# Redesigning a minibinder against orotate phosphoribosyltransferase

The surface that this binder covers on Paenibacillus orotate phosphoribosyltransferase spans exposed helices, the loops that follow them and a neighbouring patch of β-strands. Small polar and nonpolar side chains occupy its middle, with charged ones around the rim. The binder is a four-helix protein of 80 residues. Nothing here is measured experimentally: all structures and binding effects are computational predictions.

Target sequence: MSDEARQAASGQRQPMKETMFLTMDKQMMAQEIYKLAHLHGAFRMRNGGTSENYVDPYRFESDPRLMGAIGWEMSTFIPVGTEVLAGLELGGIPLVTVLSMETRLPAVFVRIEPRAYGTGRLAEGADVAGKKVCVIKDIVSTGKQVINSVNDLRAAGAIVTDAICVIEQDPAGRTNVEAEGVRFHALFTMDELATLGESGVPNIAE

Starting binder: ELEKLLEKFEKVKDEKIQNQIKIYLREYVKIENKLEKSKDENERKKLERKLEITERAIEALFEGADPEEVYKIAQELHAV

Co-folded model of the target and the binder:
């Protein structure tokens, strides 16, 4: 029996809680994301009852406690049978690294632009030819980068059927990605994040 | 029940399946721990629902269920 399974089942539950990212639930994660990443945007938004929801993914990705909790929650989104995780540049790359460690699946890192020299490839890391690949993104708005990366991965021989992200910023992103035959999963929609993240925080109206 | 799940887990030989089951086992323990401390009836109902679905996913993985079946179970979990 593996040490991890033994820890999960035994009377060692107390130590596992203390070491396993402080076990945030979805509401707590939303509040932390909003506090860390949205706080800069919230001070700039002075209109009454209307807010421009801006989230800086690097602010929540740079926080090890929050990033660990996000990675844990997202690991259950990854479809069974996935062989490679593809993190999209740049915000998807730290995320895919955490997920790779959690799932023990190899990662590939997908660039926006190919290098002018070297391999010339948009995807670096694990081999994807003939493999089932799940795309990992931080925030999806229009879905254009996801679609471009799916096309590039498929051109390299990958079987791409799923994409997951932390935040679905715009419903158009889901529609566009799903039109390419890719199932789309998000930990939060932007509306959900704003609703949950603002709990107990005074609304700043002008 | 956690002890039965672990007895079955010990028999799993495929490392990829082991790693996937571990993810859901961690989720199972997380939900149980929250249930032990929760006093809110609505929260407890949600957690009990999540626990049932998580156990279902683990059992499906033990039985080598079709990936699409496990996907649907995972979608139920995330919808709670």
């Amino acid at each position: 029996m593996s040490d991890e399974a033994r820890q999960a089942a035994s009377g060692q539950r107390q130590p596992m809680k203390e070491t396993m990212f402080l076990t945030m639930d979805k509401q707590m994660m939303a509040q932390e994301i909003y506090k860390l990443a949205h706080l800069h945007g919230a001070f700039r938004m002075r209109n009454g009852g209307t807010s421009e929801n801006y989230v800086d993914p690097y602010r929540f990705e740079s926080d090890p406690r929050l990033m660990g909790a996000i990675g844990w929650e997202m690991s259950t989104f990854i479809p069974v049978g996935t062989e490679v995780l593809a993190g999209l540049e740049l915000g998807g790359i730290p995320l895919v690294t955490v997920l790779s460690m959690e799932t023990r699946l190899p990662a590939v890192f997908v660039r926006i632009e190919p290098r002018a020299y070297g391999t010339g490839r948009l995807a670096e890391g694990a081999d994807v030819a003939g493999k089932k690949v799940c795309v990992i993104k931080d925030i999806v708005s229009t879905g254009k980068q996801v679609i471009n990366s799916v096309n590039d991965l498929r051109a390299a021989g990958a079987i791409v059927t799923d994409a997951i992200c932390v935040i679905e910023q715009d419903p158009a992103g889901r529609t566009n990605v799903e039109a390419e035959g890719v199932r789309f999963h998000a930990l939060f929609t932007m509306d959900e994040l704003a609703t949950l993240g603002e709990s107990g925080v005074p609304n700043i109206a002008e | 029940e956690l002890e039965k799940l672990l007895e079955k887990f010990e028999k799993v030989k495929d490392e990829k399946i082991q790693n996937q089951i571990k993810i859901y086992l961690r989720e199972y323990v997380k939900i149980e721990n929250k249930l032990e401390k929760s006093k809110d009836e609505n929260e407890r109902k949600k957690l009990e629902r999540k626990l049932e679905i998580t156990e279902r996913a683990i059992e499906a993985l033990f039985e080598g269920a079709d990936p699409e079946e496990v996907y649907k179970i995972a979608q139920e979990l995330h919808a709670v």

At the start, binder helix 2 lies against target W72, S75, T76, T103 and R104, while helix 4 reaches target F77, R183 and H185. Side chains from helices 2, 3 and 4 gather around target V80. Each step makes one or more swaps in the baseline, the best binder so far.

## Step 1: Y24→N

In summary, Y24→N is a predicted setback. Binder Y24, on helix 2, rests against target T76, whereas the asparagine variant cannot be placed reliably on the target. Asparagine is shorter and more polar, so it probably cannot supply the packing surface of the ring. Y24 stays.

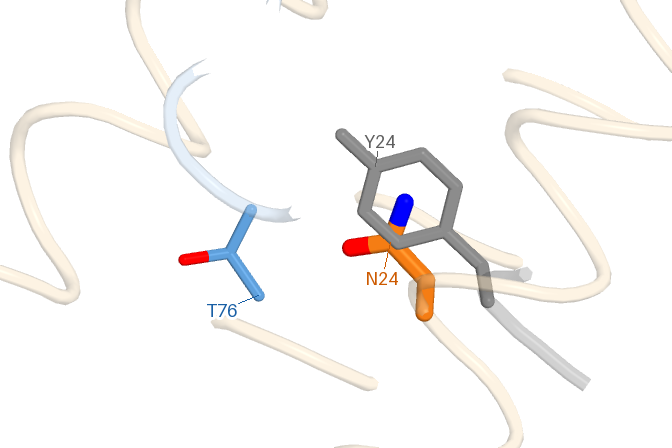
Y24→N beside target T76, with the old side chain in gray, the new one in orange and the target in blue. Each close-up shows one of several predicted models, with close polar atoms joined by dashes; the discussion ignores those that don't recur across predictions.

## Step 2: A57→V

With A57→V, binding is expected to increase relative to the baseline. Neither alanine nor valine at this helix 3 position keeps contact with the target. The binder shifts, and its R26 loses a salt bridge to target E102. The contacts do not explain the gain, although the larger valine may adjust how the binder's helices fit together. V57 is carried forward.

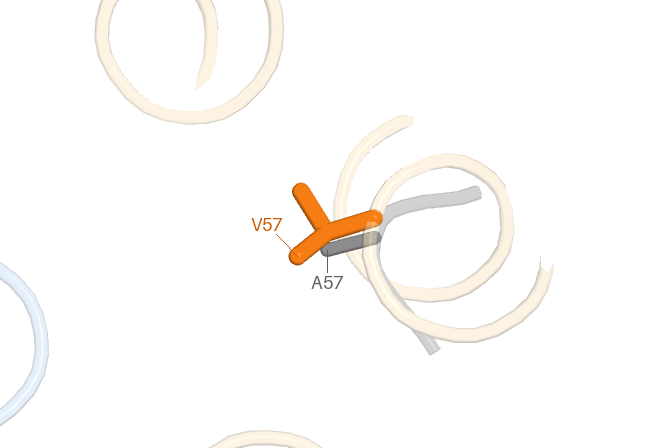
A57→V, with no target residue near enough to be drawn.

## Step 3: E3→D + E27→S + L61→I + Y71→Q

Once E3→D + E27→S + L61→I + Y71→Q is in the sequence, predicted affinity is lower. On helix 4, Y71 lies against target R183 and H185; glutamine instead meets target P79 and hydrogen-bonds to the V80 backbone. Binder I61 loses leucine's contact with V80, position 27 remains marginal and position 3 makes no lasting contact.

As the binder moves, its R26 regains target E102, but its E68 loses a salt bridge to target R183. Lost packing is a plausible cause, though no single swap can be blamed. The baseline stands.

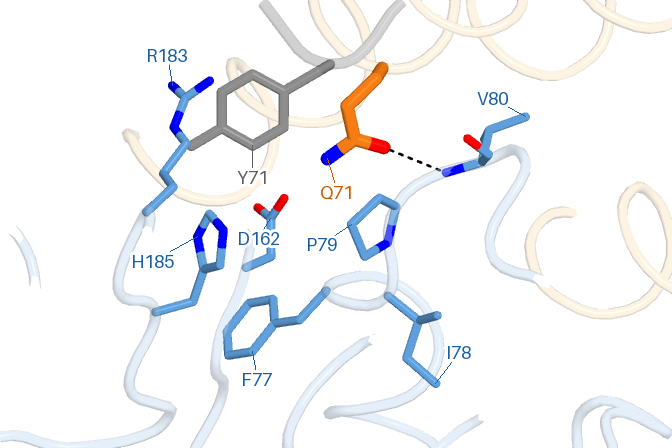
Y71→Q among target residues including P79, V80, R183 and H185.

## Step 4: H78→K

For H78→K, computed binding is lower. Binder H78, on helix 4, sits against target T76 and F77 and hydrogen-bonds to the T76 backbone. Lysine keeps both neighbours and still bonds to T76, but no longer to its backbone. The pose changes, restoring the bridge from binder R26 to target E102. In this baseline, a flexible chain may locate the helix less well than a ring does. H78 is kept.

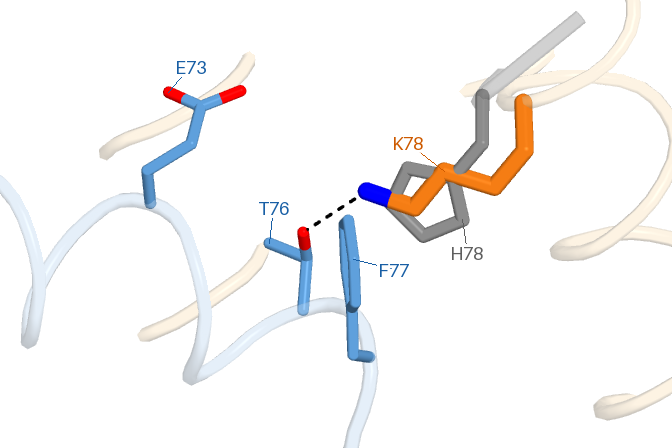
H78→K near target E73, T76 and F77.

## Step 5: E3→R + Y24→E + R26→M + E68→A

Set against the baseline, E3→R + Y24→E + R26→M + E68→A is predicted to bind far worse. No dependable pose emerges. In the baseline, binder Y24 covers target T76 and bonds to its backbone, R26 leans on target W72, and E68 pairs with target R183; E3 has no stable partner. Removing an aromatic ring and interface charges together probably undermines several parts of the site. All four swaps are discarded.

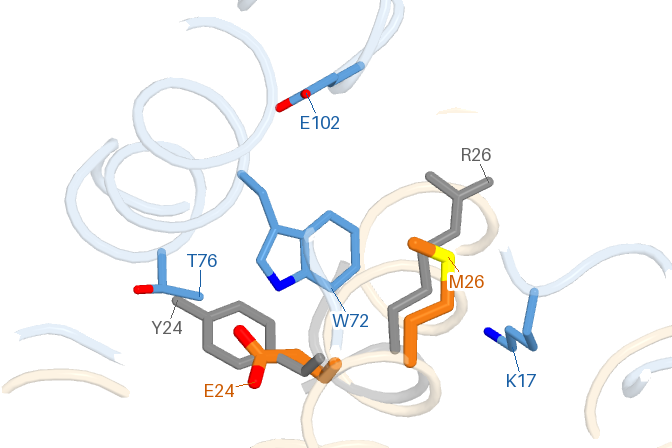
R26→M and Y24→E laid onto the earlier pose, with target K17, W72, T76 and E102.

## Step 6: L2→I + E7→K + E27→L + Y71→H

Taken together, L2→I + E7→K + E27→L + Y71→H is a computed setback. The new helix 1 residues hold no target contact, and L27 only grazes target W72 and T76, as glutamate does. Binder H71 meets target P79 in place of R183 and H185.

The binder settles differently, bringing its R26, K30 and P67 to target E102, W72 and G81 respectively, while its Y24 and L61 lose their packing on target T76 and V80. As in step 3, replacing Y71 accompanies a loss of strand contacts, but its share of the outcome is not isolated. The baseline is unchanged.

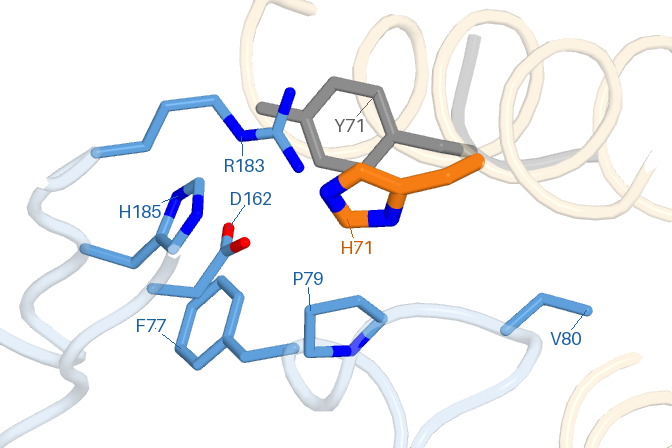
Y71→H with target F77, P79, V80, D162, R183 and H185.

## Step 7: E3→A + Y24→I + R26→A + Y71→D

With E3→A + Y24→I + R26→A + Y71→D, binding is expected to fall far below the baseline. The variant has no trustworthy placement, so only the old contacts can guide an explanation. Isoleucine lacks the hydroxyl and ring that tyrosine offers target T76, alanine is probably too short to reach target W72, and aspartate offers little surface to target R183 and H185. None of the swaps is kept.

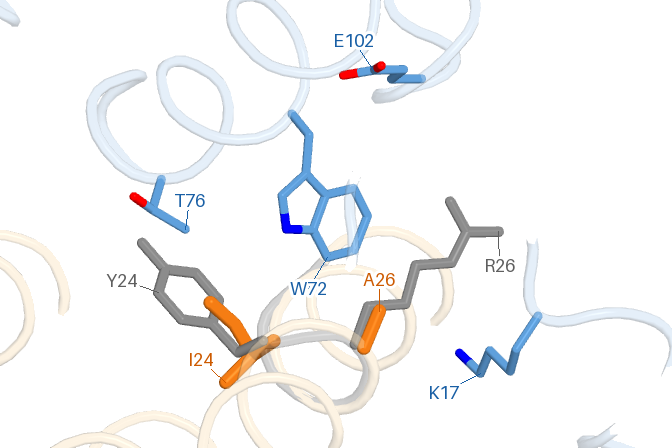
R26→A and Y24→I superimposed on the earlier pose, beside target K17, W72, T76 and E102.

## Step 8: K4→L

Once K4→L is in place, modelled affinity is about the same. Neither side chain at this helix 1 position engages the target steadily. A shift lets binder E3 form a salt bridge with target R13 and binder L6 touch target M16, but these additions appear to be worth little. The baseline retains K4.

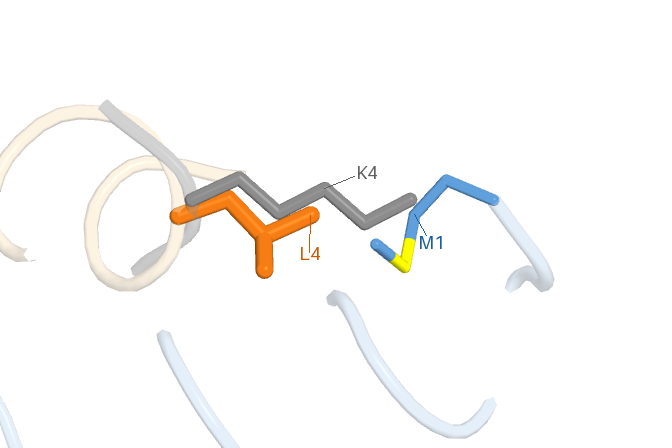
K4→L near target M1, with the old binder laid onto the new pose.

## Step 9: Y24→R

For Y24→R, predicted binding is lower. Arginine reproduces both the packing on target T76 and the hydrogen bond to its backbone. However, the binder moves, and its H78 loses its own bond to that backbone. Together with step 1, this suggests that tyrosine's rigid ring seats helix 2 better than either a short polar chain or a long flexible one. Y24 remains.

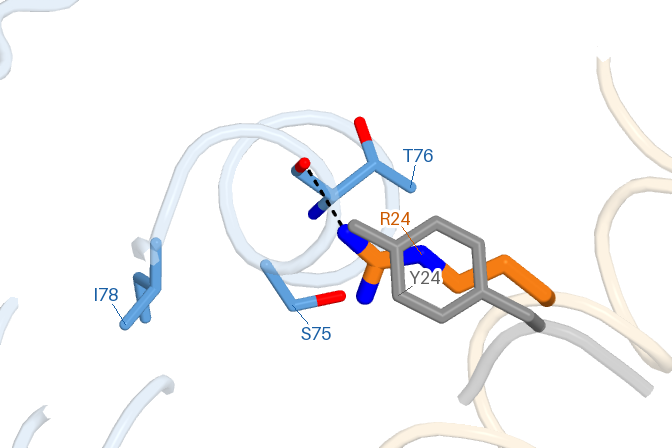
Y24→R beside target S75, T76 and I78.

## Step 10: N19→Q + I23→V + Q75→E + H78→Y

Compared with the baseline, N19→Q + I23→V + Q75→E + H78→Y has far worse computed binding. Its position on the target is uncertain. In the baseline, binder N19 touches target R104, I23 fits against target S75 and T103, Q75 brushes target H185, and H78 holds target T76 and F77. Each swap looks chemically modest, but together they may spoil the fit of helices 2 and 4. The set is dropped.

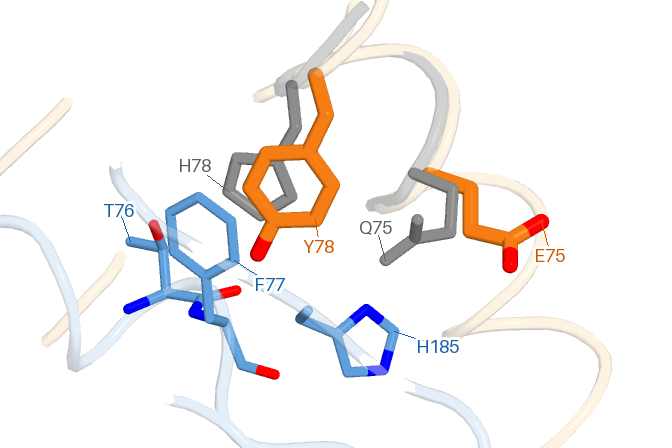
H78→Y and Q75→E laid onto the earlier pose, with target T76, F77 and H185.

## Step 11: I23→N

The prediction for I23→N is a large setback. Isoleucine on helix 2 nestles against target S75 and T103, and with asparagine no convincing complex forms. Serine and threonine carry hydroxyls, but they also present carbon surfaces that a nonpolar side chain can cover. An amide here would probably shed water without finding compensating hydrogen bonds. I23 stays.

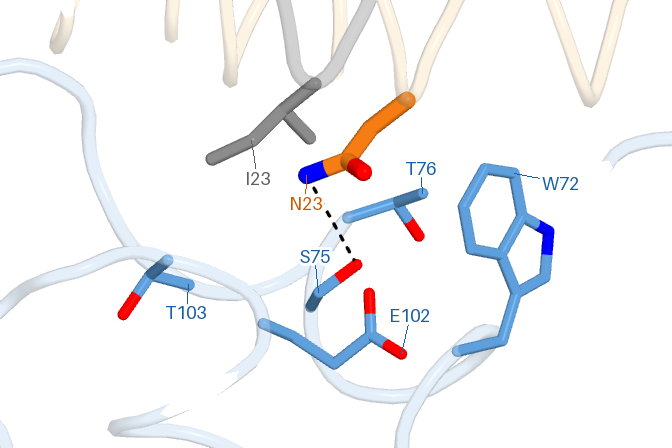
I23→N among target W72, S75, T76, E102 and T103.

## Step 12: L61→H

With L61→H, binding is expected to decrease. Both residues reach target V80 from helix 3. The variant even adds hydrogen bonds from binder Y71 to target D162 and H185, and the bridge from binder R26 to target E102. The likely cost is the polar imidazole set against a valine, which these additions apparently fail to offset. L61 is retained.

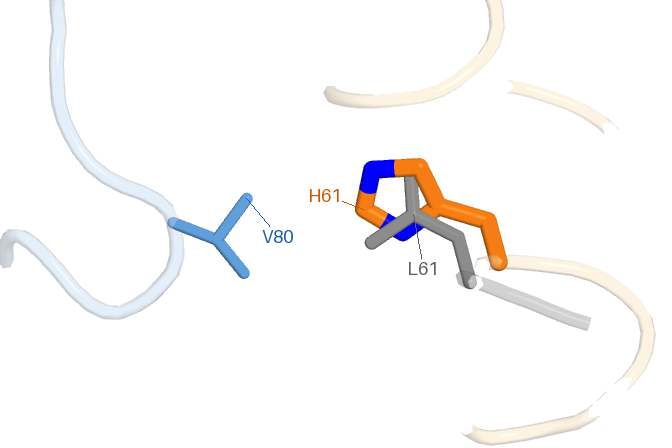
L61→H next to target V80.

## Step 13: Q20→W

Once Q20→W is in the sequence, predicted affinity is higher. Glutamine on helix 2 contacts only target V80, whereas tryptophan spreads across target I78, P79, V80, T82 and L105. Binder R26 also regains target E102. The broad indole ring probably succeeds by covering a largely nonpolar patch of loops that glutamine leaves open. W20 joins the baseline.

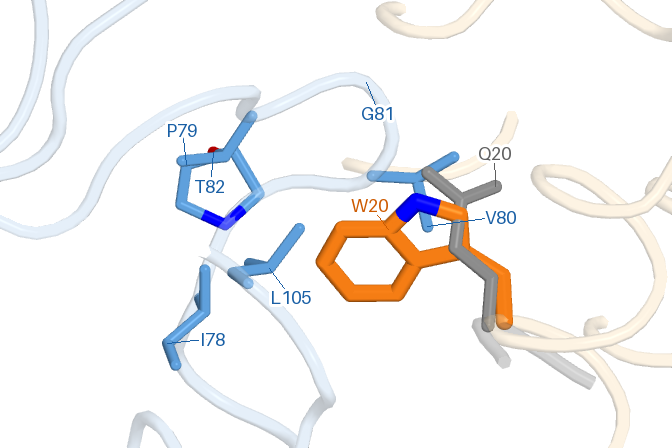
Q20→W with target I78, P79, V80, G81, T82 and L105.

## Step 14: H78→K

For H78→K, now alongside W20, computed binding is roughly steady. As in step 4, lysine keeps target T76 and F77 as neighbours and bonds to T76 without the backbone interaction. This time the binder does not move. W20 may anchor it well enough to tolerate the swap, so the cost of a substitution can depend on its background. H78 stays.

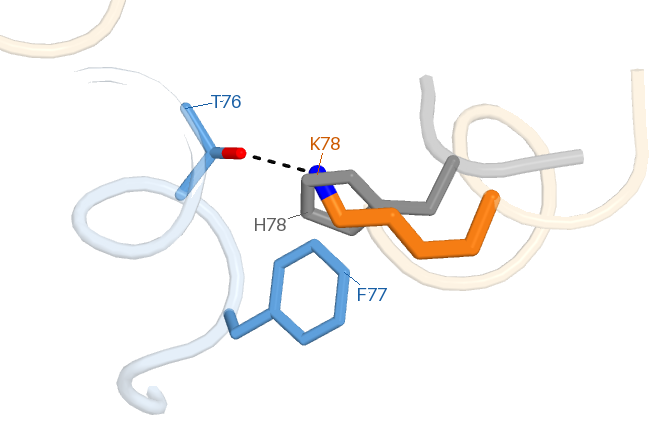
H78→K beside target T76 and F77.

## Step 15: E3→F + I23→L + Y71→L + H78→W

Judged against the baseline, E3→F + I23→L + Y71→L + H78→W is predicted to bind far worse. Binder F3 only skims target R6. L23 exchanges target T103 for T76, and L71 exchanges target H185 for P79. W78 lies on target F77 and H185, giving up T76 and its hydrogen bond.

Binder N19, E27 and K34 also lose target R104, T76 and D25 respectively. Added hydrophobicity seems not to compensate for altered shape, though the individual effects cannot be separated. The baseline stands.

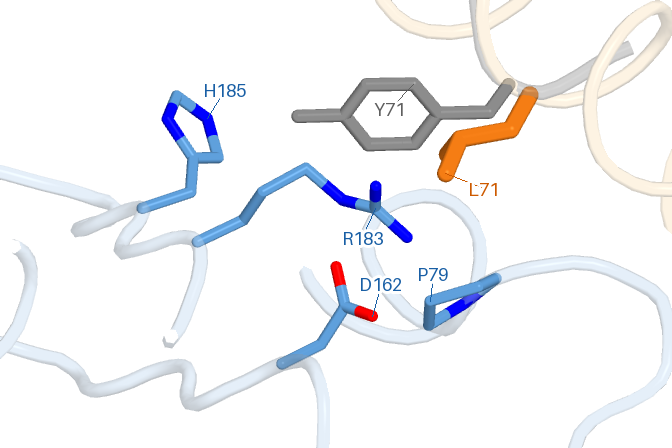
Y71→L near target P79, D162, R183 and H185.

## Step 16: E1→M + L5→F + R49→K + A74→V

Overall, E1→M + L5→F + R49→K + A74→V is a predicted improvement. Binder positions 1, 5 and 49 have no persistent target contact before or after, and V74 on helix 4 just reaches target T76. Binder W20 adds target G81, while E27 loses its packing on T76. These small changes do not clearly explain the gain, and no swap can take sole credit. All four are carried forward.

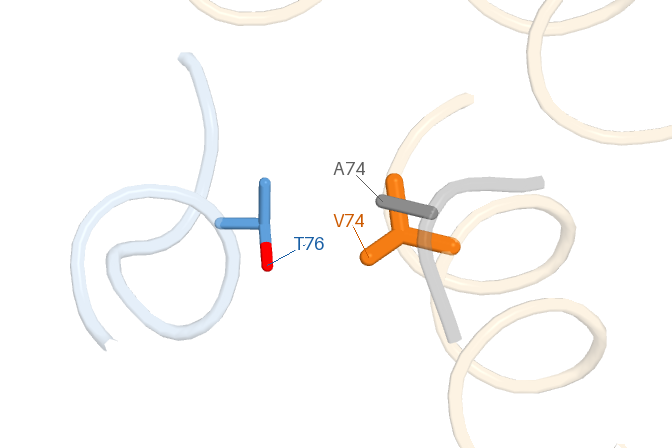
A74→V beside target T76.

## Step 17: W20→Q

With W20→Q, binding is expected to drop sharply. Tryptophan covers the target loop from I78 to T82, along with L105; glutamine makes only glancing contact with V80 and G81, and the binder shifts. This reversal of step 13 supports the view that the indole is an anchor. W20 is kept.

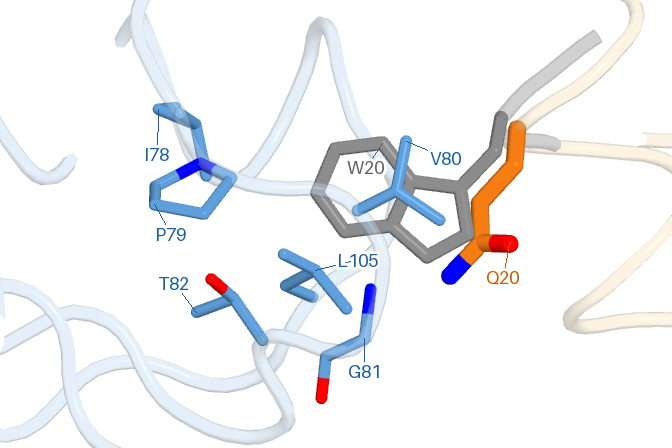
W20→Q with target I78, P79, V80, G81, T82 and L105.

## The resulting design

The best design comes from step 16 and carries E1→M + L5→F + Q20→W + R49→K + A57→V + A74→V. Its interface is modelled with confidence, and its predicted binding is far better than that of the start.

Final binder: MLEKFLEKFEKVKDEKIQNWIKIYLREYVKIENKLEKSKDENERKKLEKKLEITERVIEALFEGADPEEVYKIVQELHAV

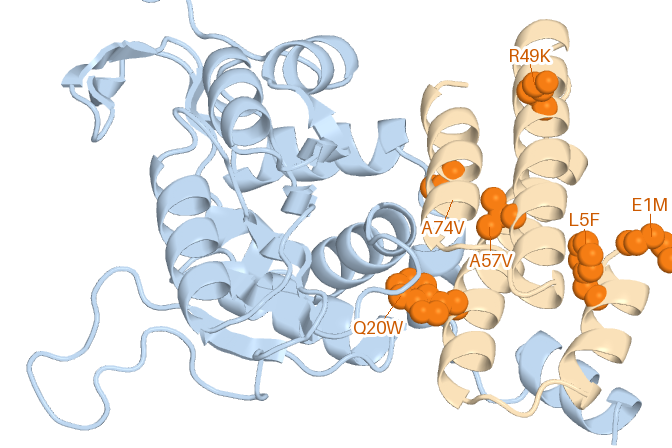
The final complex, with the target in pale blue, the binder in pale orange and side chains that differ from the start as orange spheres.

## What this target wants from a binder

The predictions favor a well-fitted nonpolar and aromatic centre. Single swaps support tryptophan at binder position 20 over the target loop around V80, isoleucine at 23 against target S75 and T103, tyrosine at 24 on target T76, and leucine at 61 against target V80. Valine at 57 appears to help indirectly.

Histidine at binder position 78 suits target T76 and F77, with lysine tolerated once W20 is present. Tyrosine at 71 appears to suit target R183 and H185, although that evidence comes only from combined swaps. At the rim, binder E3, R26, K30 and E68 pair with target R6, E102, E73 and R183, but gaining a salt bridge does not reliably raise predicted binding.

The predictions argue against polar replacements at binder positions 20, 23 and 61, against giving up the ring at 24, and against reshaping several central contacts at once.